# An antibody interface on a VapC family toxin

An arginine projecting from a target helix was the most distinctive residue of this site, met in the starting model by both antibody chains. The target was a VapC family toxin from a type II toxin-antitoxin system of Fibrobacter sp., and the binder was an antibody Fv. All structures were modelled, and every gain, loss or lack of change was estimated by computation, not measured.

Target sequence: MATESSQKLKVYAETTFFSYLTGRLTTDRLVTYRQMLTRSWWTNVAPLCEVFVSQHVIAEAKDGDSEQADKRLSSIAGVSELDGFKPEVIELARKLIDGFAVPKTEGADALHIATAAYYGMDVLLTWNCKHMANPFTLPKTKKILEAAGFACPNVTTPERFMEDQENE

Starting design: VH: QVQLVQSGAEVKKPGASVKVSCKASGYTFTNYAMNWVRQAPGQGLEWMGNILLSDNTTNYNEKFKNRVTMTRDTSTSTVYMELSSLRSEDTAVYYCARERNFAFDYWGQGTLVTVSS VL: DIVMTQSPDSLAVSLGERATINCKSSQSLLDDNDGKLYVTWYQQKPGQPPKLLIYWNSFRYSGVPDRFSGSGSGTDFTLTISSLQAEDVAVYYCQNALSDPLTFGGGTKVEIK

The two are predicted to dock like this:
Amino acid sequence: MATESSQKLKVYAETTFFSYLTGRLTTDRLVTYRQMLTRSWWTNVAPLCEVFVSQHVIAEAKDGDSEQADKRLSSIAGVSELDGFKPEVIELARKLIDGFAVPKTEGADALHIATAAYYGMDVLLTWNCKHMANPFTLPKTKKILEAAGFACPNVTTPERFMEDQENE
Amino acid sequence: QVQLVQSGAEVKKPGASVKVSCKASGYTFTNYAMNWVRQAPGQGLEWMGNILLSDNTTNYNEKFKNRVTMTRDTSTSTVYMELSSLRSEDTAVYYCARERNFAFDYWGQGTLVTVSS
Amino acid sequence: DIVMTQSPDSLAVSLGERATINCKSSQSLLDDNDGKLYVTWYQQKPGQPPKLLIYWNSFRYSGVPDRFSGSGSGTDFTLTISSLQAEDVAVYYCQNALSDPLTFGGGTKVEIK
């Protein structure tokens, strides 16, 4: 009997998502609003998706203040983990850097994109608009990934994701 | 269709309080912040504060923080703004406004509050 | 508090001509992470609430005619109406959208000459 697959979107959530998810309350307007949107996505959207991280997310989540690192790592616990150390992922990340889609100094950002692309993620969910969800560099990222044989995930923020959902 | 409908005009004496309601419809109420902005007759716009509807976090303009309270009722999709210890200079039209992309994309029709002795 | 200073207070423009409204903030409205300028423009007609025109300096809100455009950098911002229409008679406000308290310019009244 053929079962019709009801496939959820596959979402790779990188470290900035978890930083906003668990960050301390603040008086900074942009941070406060992004925290609100991130919690909303986690509560209302994540259950409708398959959410993934990689070792690169976990490694970054350990960085910085130990109390905040513990909170980020706790929120990641139980999330499905992709193997971001596969040689093919590392090589794909290098192509993104060599092709100037990601600055040479931002190796971790390239690894997030490469991991999401290699494993066929539908979405790369990030607050990093400088190096990932950047409309000026995304066409180059897409070109490099497709030349290497991979579809480019929808690289987007929780804000943009929920906006698109509301406008459907 | 997104709609914000506010309670009717009010006349108050100095020292009283006023509570203005803003009923939202046509969208997922808890996904957005609600702001309150007032406009005195013939004057510009003044931000009073907001409430983040997912978790009830409030942020008040320091000018009003000892006199303003913003609350929500998620079961009726309604936000309230209460301003206490009213003075004549509080006479204004009070607007609720939904925040999306850090901008106020939908506004209530406004509620005139007149404070007179 | 970020002070938003608009000029001019009042502007008279012939139909079909260009209207230019200036706004200056006391601090930069740029967010380094997303590269966006957090300045917003509203239109308000008598007896009506404000309407959103432009957010993030240059993003036109849905349904706003393309004769409206925003430009600027750092602390200096401009709303341009490329060809004034009769329905554009209104008061225009710029707004700091970067940091609390959110603050508005004093408004610019645009009239038909």
């Amino acid at each position: 009997m053929a079962t019709e697959s009801s496939q959820k979107l596959k979402v790779y959530a990188e470290t900035t998502f978890f930083s906003y998810l668990t960050g301390r309350l603040t008086t900074d307007r942009l941070v406060t609003y992004r925290q609100m949107l991130t919690r909303s996505w986690w509560t209302n959207v994540a259950p409708l998706c398959e959410v993934f991280v990689s070792q690169h997310v976990i490694a970054e989540a350990k960085d910085g203040d130990s109390e905040q690192a513990d909170k980020r790592l706790s929120s990641i616990a139980g999330v499905s983990e992709l193997d971001g150390f596969k040689p093919e992922v590392i090589e794909l990340a290098r192509k993104l850097i060599d092709g100037f889609a990601v600055p040479k100094t931002e190796g971790a950002d390239a690894l997030h994109i490469a991991t999401a692309a290699y494993y066929g993620m539908d979405v790369l969910l990030t607050w990093n608009c400088k190096h990932m969800a950047n409309p000026f560099t995304l066409p180059k990222t897409k070109k490099i990934l497709e030349a290497a044989g991979f579809a480019c995930p929808n690289v987007t923020t929780p804000e943009r994701f929920m906006e698109d959902q509301e406008n459907e | 269709q997104v709609q914000l409908v506010q309670s009717g005009a009010e006349v108050k004496k100095p020292g009283a309080s006023v509570k203005v309601s803003c009923k939202a419809s046509g969208y997922t109420f808890t996904n957005y912040a609600m702001n309150w902005v007032r406009q005195a007759p013939g004057q510009g716009l003044e931000w009073m504060g907001n409430i983040l509807l997912s978790d009830n976090t409030t942020n008040y303009n320091e000018k009003f923080k000892n006199r303003v309270t913003m609350t929500r009722d998620t079961s009726t999709s309604t936000v309230y703004m209460e301003l206490s210890s009213l003075r004549s200079e509080d006479t204004a039209v009070y607007y609720c406004a939904r925040e999306r992309n850090f901008a106020f994309d939908y506004w209530g029709q406004g509620t005139l509050v007149t404070v007179s002795s | 508090d970020i002070v938003m200073t608009q000029s001019p207070d009042s502007l008279a423009v012939s139909l079909g001509e260009r209207a230019t409204i200036n706004c200056k903030s006391s601090q930069s409205l740029l967010d380094d992470n997303d590269g966006k300028l957090y300045v917003t423009w509203y239109q308000q007609k008598p007896g009506q609430p404000p309407k959103l025109l432009i957010y993030w300096n240059s993003f036109r809100y849905s349904g706003v005619p393309d004769r409206f455009s925003g430009s600027g950098s750092g602390t200096d911002f401009t709303l341009t109406i490329s060809s004034l229409q009769a329905e554009d008679v209104a008061v225009y406000y710029c707004q700091n959208a970067l940091s609390d308290p959110l603050t508005f310019g004093g408004g610019t009244k645009v009239e038909i000459k």

Residues were numbered sequentially along each chain, without an antibody numbering scheme. Each trial was compared with the working design, the best found up to that point.

## The loops around target Glu163, Arg29 and Leu30

The first trial, heavy-chain Asn101Ser, shortened a CDR3 residue that hydrogen-bonded to target Glu163. It was predicted to be harmless, though no improvement, and was not kept. Serine made the same bond, and heavy-chain Tyr32 settled against target Glu166. Either small polar side chain apparently served.

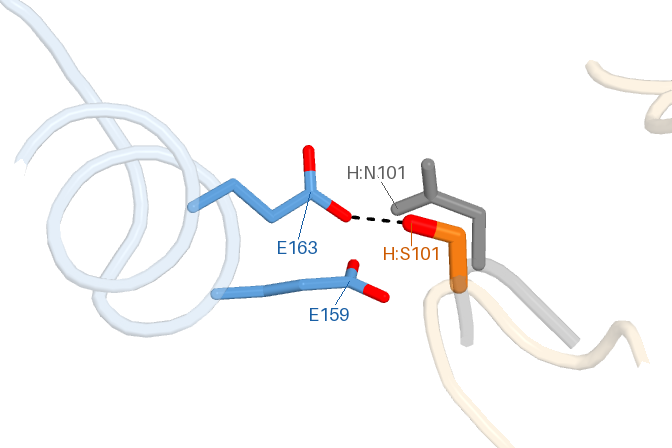
Heavy-chain Asn101Ser near target Glu159 and Glu163, with the old side chain gray, the new one orange and target residues blue, as in every close-up. Only one of the repeated predictions is pictured each time, with dashes for its possible hydrogen bonds; some don't hold up in repeat predictions, and the text doesn't count them.

Heavy-chain Glu99, also in CDR3, formed a salt bridge with target Arg29 and met target Tyr33 through packing and a backbone hydrogen bond. Glu99Thr was predicted to be very harmful. No reliable binding arrangement emerged, plausibly because short, neutral threonine could not pair with the arginine.

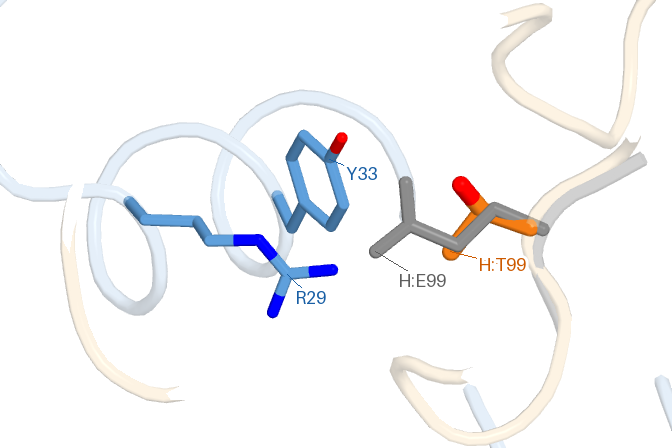
Heavy-chain Glu99Thr with target Arg29 and Tyr33.

Light-chain Leu102Tyr enlarged a CDR3 residue resting against target Arg29. The mutation was predicted to be severely harmful, and the complex could not be modelled with confidence. The rigid ring may have crowded a space that suited leucine.

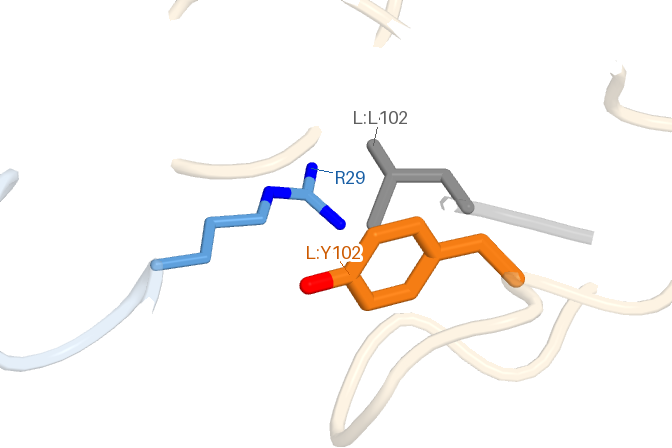
Light-chain Leu102Tyr beside target Arg29.

In light-chain CDR1, Tyr38 lay against target Leu30, and Tyr38Phe removed only its hydroxyl. The predicted effect was very harmful, leaving the antibody's placement uncertain. Packing with Leu30 did not explain this, since the ring remained; the hydroxyl probably had a polar role.

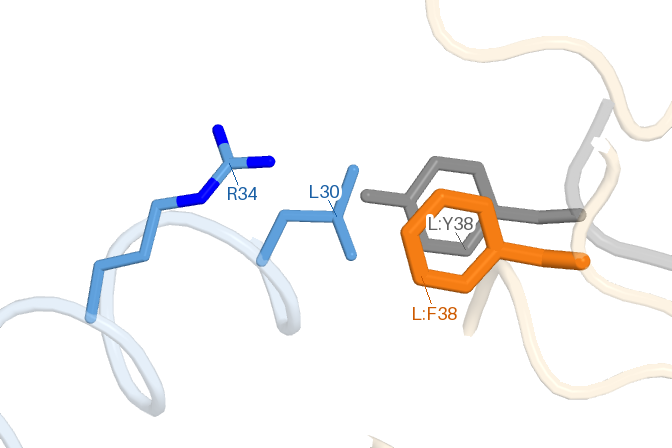
Light-chain Tyr38Phe with target Leu30 and Arg34.

## Heavy-chain CDR1 and CDR2

Heavy-chain Tyr32Trp altered a CDR1 residue that only grazed target Met36 and Glu166. It was predicted to be helpful and entered the working design. Tryptophan lay against target Leu37, Glu159, Met162, Glu163 and Glu166, and hydrogen-bonded to Glu166. Nearby, heavy-chain Thr30 gained hydrogen bonds to target Ser40 and Asn44, while the bond from heavy-chain Asn31 to Ser40 became a backbone one. The larger indole seemed to fill space between helices, covering hydrophobic surface while still offering a hydrogen-bond donor.

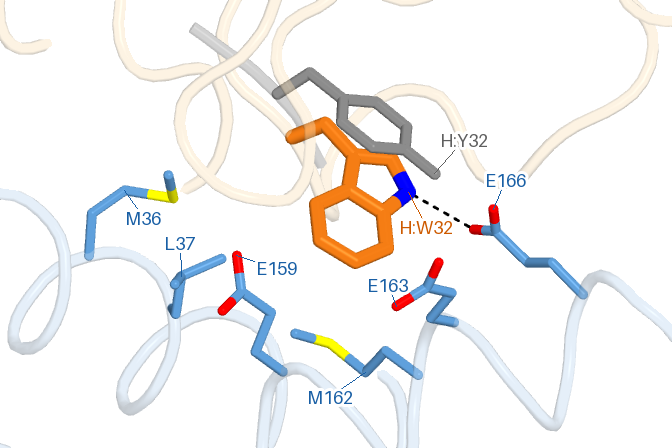
Heavy-chain Tyr32Trp among target Met36, Leu37, Glu159, Met162, Glu163 and Glu166.

In the same loop, heavy-chain Thr28 made only glancing contact with target Asn44 and Glu166. Thr28Asn was predicted to be harmless but brought no advantage, so threonine stayed. Asparagine made a backbone hydrogen bond to Glu166, which perhaps counted for little at an exposed edge.

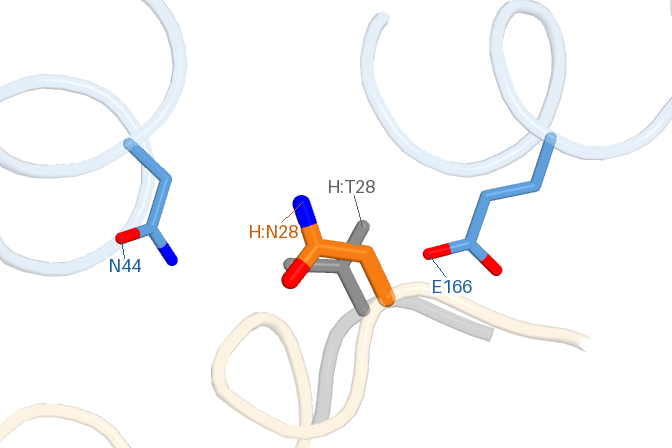
Heavy-chain Thr28Asn near target Asn44 and Glu166.

Heavy-chain Ser54Gly removed a CDR2 side chain that touched and hydrogen-bonded to target Ser40. Predicted to be helpful, it joined Trp32 in the working design. Glycine merely brushed target Met36 and Ser40, while heavy-chain Asp55 moved against Met36. Hydrogen bonds from heavy-chain Thr30 to target Asn44 and from heavy-chain Asn31 to Ser40 disappeared, as did a salt bridge between light-chain Asp100 and target Arg29. These contacts did not readily explain the gain, although glycine may have let the loop settle more comfortably.

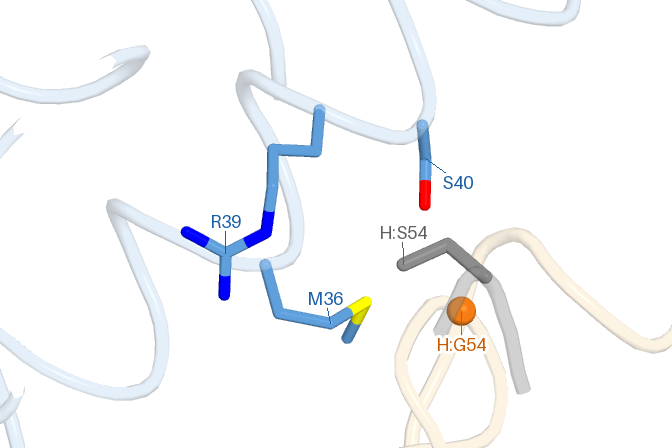
Heavy-chain Ser54Gly with target Met36, Arg39 and Ser40.

## The heavy chain across the acidic helix and Tyr33

Heavy-chain Arg100 in CDR3 lay along target Glu163 and formed salt bridges with Glu163 and Glu166. Arg100Tyr was predicted to be strongly harmful. Tyrosine rested against target Glu159 and Glu163, but the salt bridges were gone, heavy-chain Trp32 lost Glu166, and heavy-chain Asp55 left target Met36. Aromatic packing appeared a poor substitute for positive charge on this acidic helix.

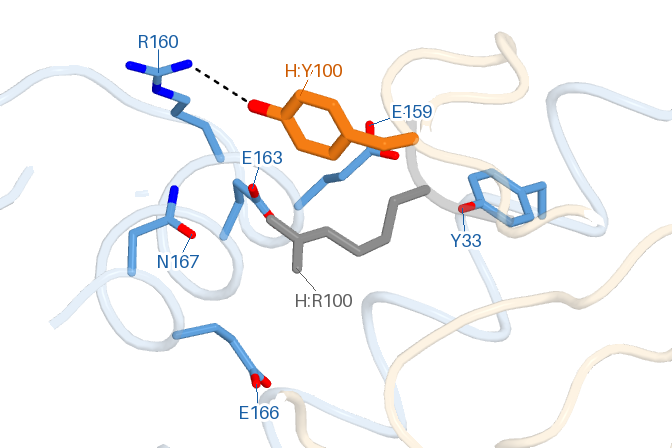
Heavy-chain Arg100Tyr with target Tyr33, Glu159, Arg160, Glu163, Glu166 and Asn167.

Heavy-chain Arg100Glu reversed the charge facing the same glutamates. The prediction was of a very harmful change. Glutamate found no stable partner, the antibody shifted, and heavy-chain Trp32 lost target Leu37 and Glu159. Repulsion probably compounded the loss of the salt bridges.

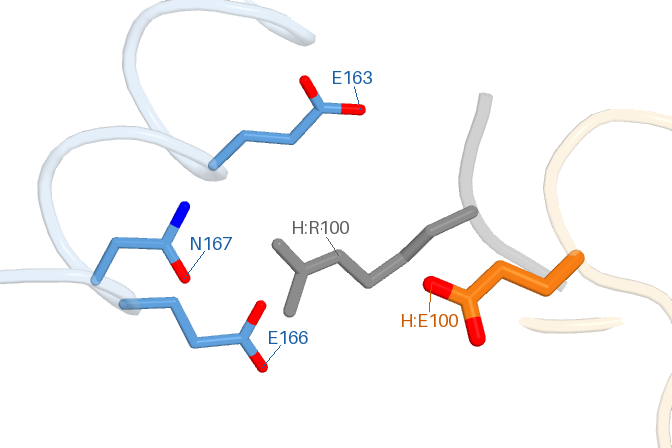
Heavy-chain Arg100Glu near target Glu163, Glu166 and Asn167.

Heavy-chain Glu99Val placed a small hydrophobic residue where glutamate had engaged target Arg29 and Tyr33. This mutation was predicted to be very harmful. Valine kept both the packing and the backbone bond with Tyr33 but lost the salt bridge, and heavy-chain Arg100 lost its own to target Glu163. Light-chain Asp100 paired with Arg29 again without rescuing the design, suggesting that the charge was needed at position 99 specifically.

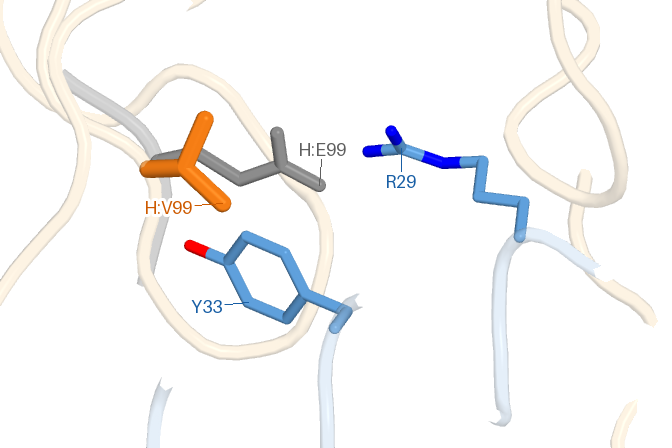
Heavy-chain Glu99Val with target Arg29 and Tyr33.

Heavy-chain Glu99Phe offered an aromatic ring in place of those same glutamate contacts. A severely harmful effect was predicted, with no dependable model of the complex. Polar, aliphatic and aromatic replacements had thus fared alike, pointing to their shared lack of a carboxylate.

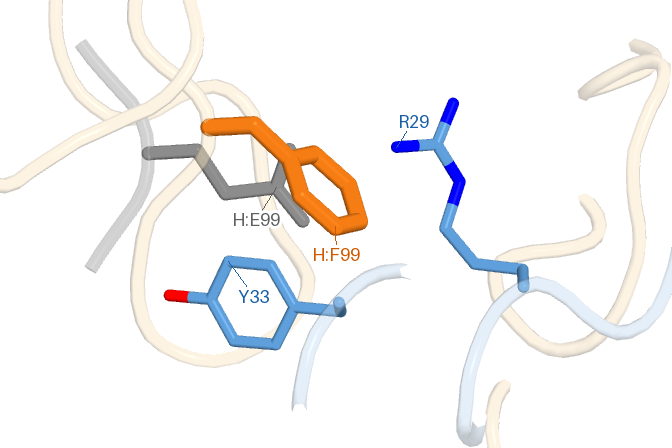
Heavy-chain Glu99Phe with target Arg29 and Tyr33.

Heavy-chain Trp32Tyr restored the original residue, now alongside Gly54, where tryptophan had spanned target Leu37, Met162 and the neighbouring glutamates. The reversal was predicted to be very harmful. Tyrosine held only target Glu166, by packing and a hydrogen bond. Heavy-chain Arg100 lost its salt bridge to Glu166, and heavy-chain Asn101 its bond to target Glu163. The indole's breadth therefore seemed to matter beyond its hydrogen bond, perhaps also steadying CDR3.

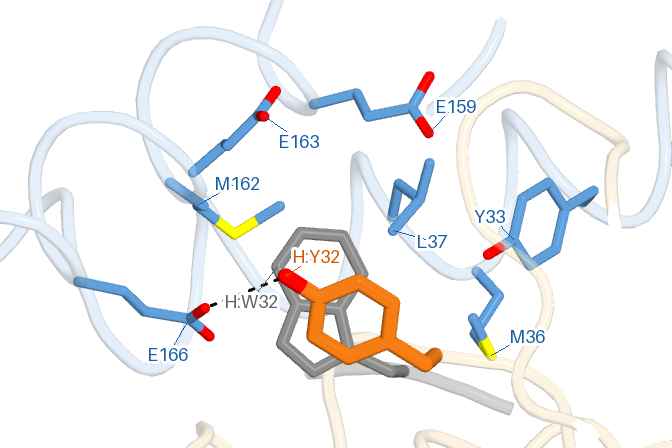
Heavy-chain Trp32Tyr among target Tyr33, Met36, Leu37, Glu159, Met162, Glu163 and Glu166.

Heavy-chain Leu52 in CDR2 nestled against target Thr32, Tyr33 and Met36. Its isomeric replacement, Leu52Ile, was predicted to be harmful. Isoleucine retained only Met36, and heavy-chain Asp55 lost contact with that methionine. Branching nearer the backbone probably fitted the patch less well, despite similar hydrophobicity.

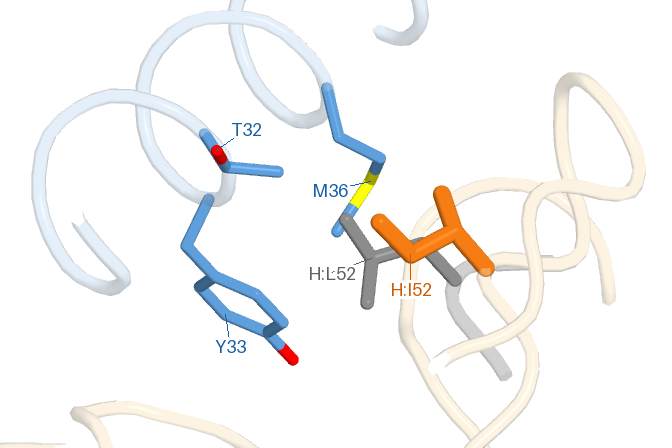
Heavy-chain Leu52Ile with target Thr32, Tyr33 and Met36.

## The CDR3 loops of both chains

Light-chain Asp100 touched target Arg29 but formed no salt bridge in the working design. Asp100Tyr was predicted to be helpful and was carried forward. Tyrosine also lay against Arg29, so the contacts alone did not explain the gain. With heavy-chain Glu99 already pairing with the arginine, a ring may have added more through broad packing or a cation–π interaction.

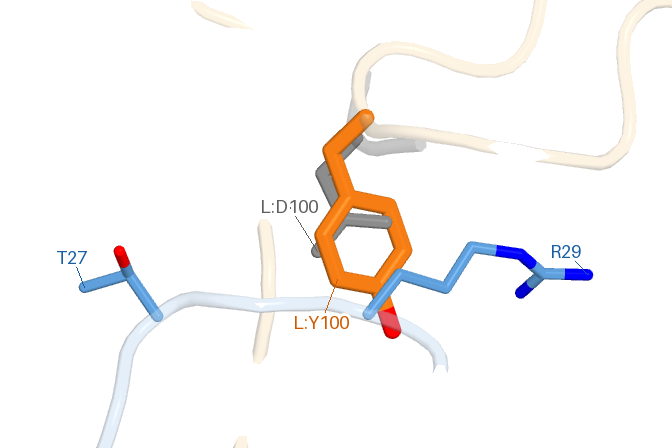
Light-chain Asp100Tyr near target Thr27 and Arg29.

Light-chain Ala97Met lengthened a residue whose backbone hydrogen-bonded to target Arg29. The change was predicted to be harmful. That bond survived, but backbone bonds were lost from heavy-chain Ala33 to target Tyr33, heavy-chain Phe102 to Arg29, and light-chain Asp32 to target Lys130. The added bulk may have nudged both chains out of position.

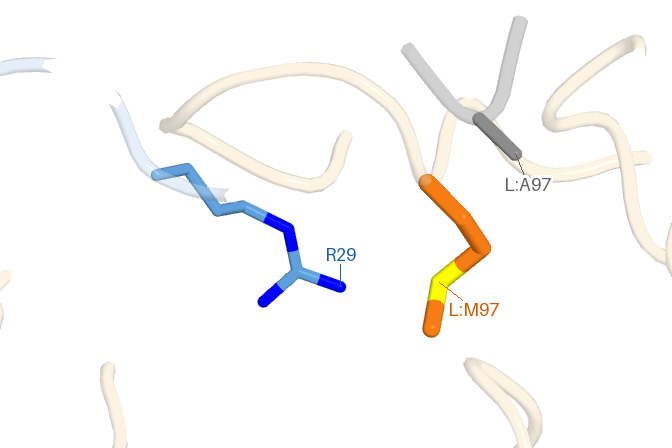
Light-chain Ala97Met beside target Arg29.

Heavy-chain Asn101Ser was then tried on the updated working design, where asparagine hydrogen-bonded to target Glu163 and made a backbone bond to target Glu159. It was predicted to be harmless, with no gain, and asparagine was retained. Serine preserved both bonds, consistent with the earlier trial.

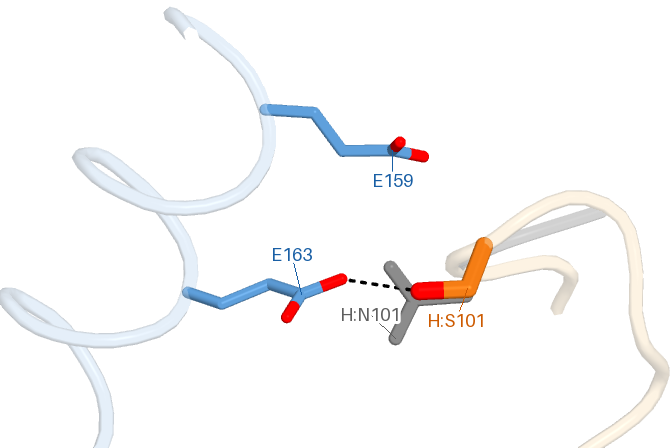
Heavy-chain Asn101Ser with target Glu159 and Glu163 in the updated working design.

## The interface as a whole

The best design combined heavy-chain Tyr32Trp + Ser54Gly with light-chain Asp100Tyr. It was predicted to be far better than the starting design, and its interface was modelled with confidence.

Final design: VH: QVQLVQSGAEVKKPGASVKVSCKASGYTFTNWAMNWVRQAPGQGLEWMGNILLGDNTTNYNEKFKNRVTMTRDTSTSTVYMELSSLRSEDTAVYYCARERNFAFDYWGQGTLVTVSS VL: DIVMTQSPDSLAVSLGERATINCKSSQSLLDDNDGKLYVTWYQQKPGQPPKLLIYWNSFRYSGVPDRFSGSGSGTDFTLTISSLQAEDVAVYYCQNALSYPLTFGGGTKVEIK

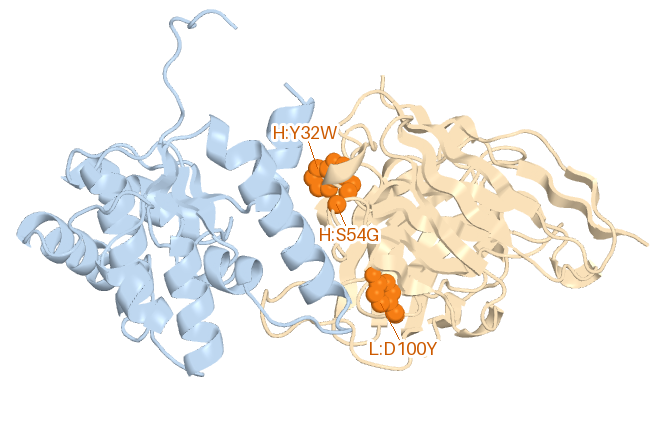
The final complex, with the target pale blue, the binder pale orange and side chains differing from the start shown as orange spheres.

The predictions favored matched charges at the centre of the interface: heavy-chain Glu99 for target Arg29, and heavy-chain Arg100 for target Glu163 and Glu166. They also favored a broad indole at heavy-chain 32 to cover target Leu37 and Met162, leucine at heavy-chain 52 against target Tyr33 and Met36, and glycine at heavy-chain 54. Heavy-chain 28 and 101 each tolerated another small polar residue.

On the light chain, the predictions favored tyrosine at 100, leucine at 102 and a small residue at 97, all around target Arg29. They preferred tyrosine at 38, which hydrogen-bonded to target Arg34 in the final model, a possible role for its hydroxyl. The changes they disfavored were removing either central charge, adding bulk at light-chain 97 or 102, and the seemingly conservative swaps to tyrosine at heavy-chain 32, isoleucine at heavy-chain 52 and phenylalanine at light-chain 38.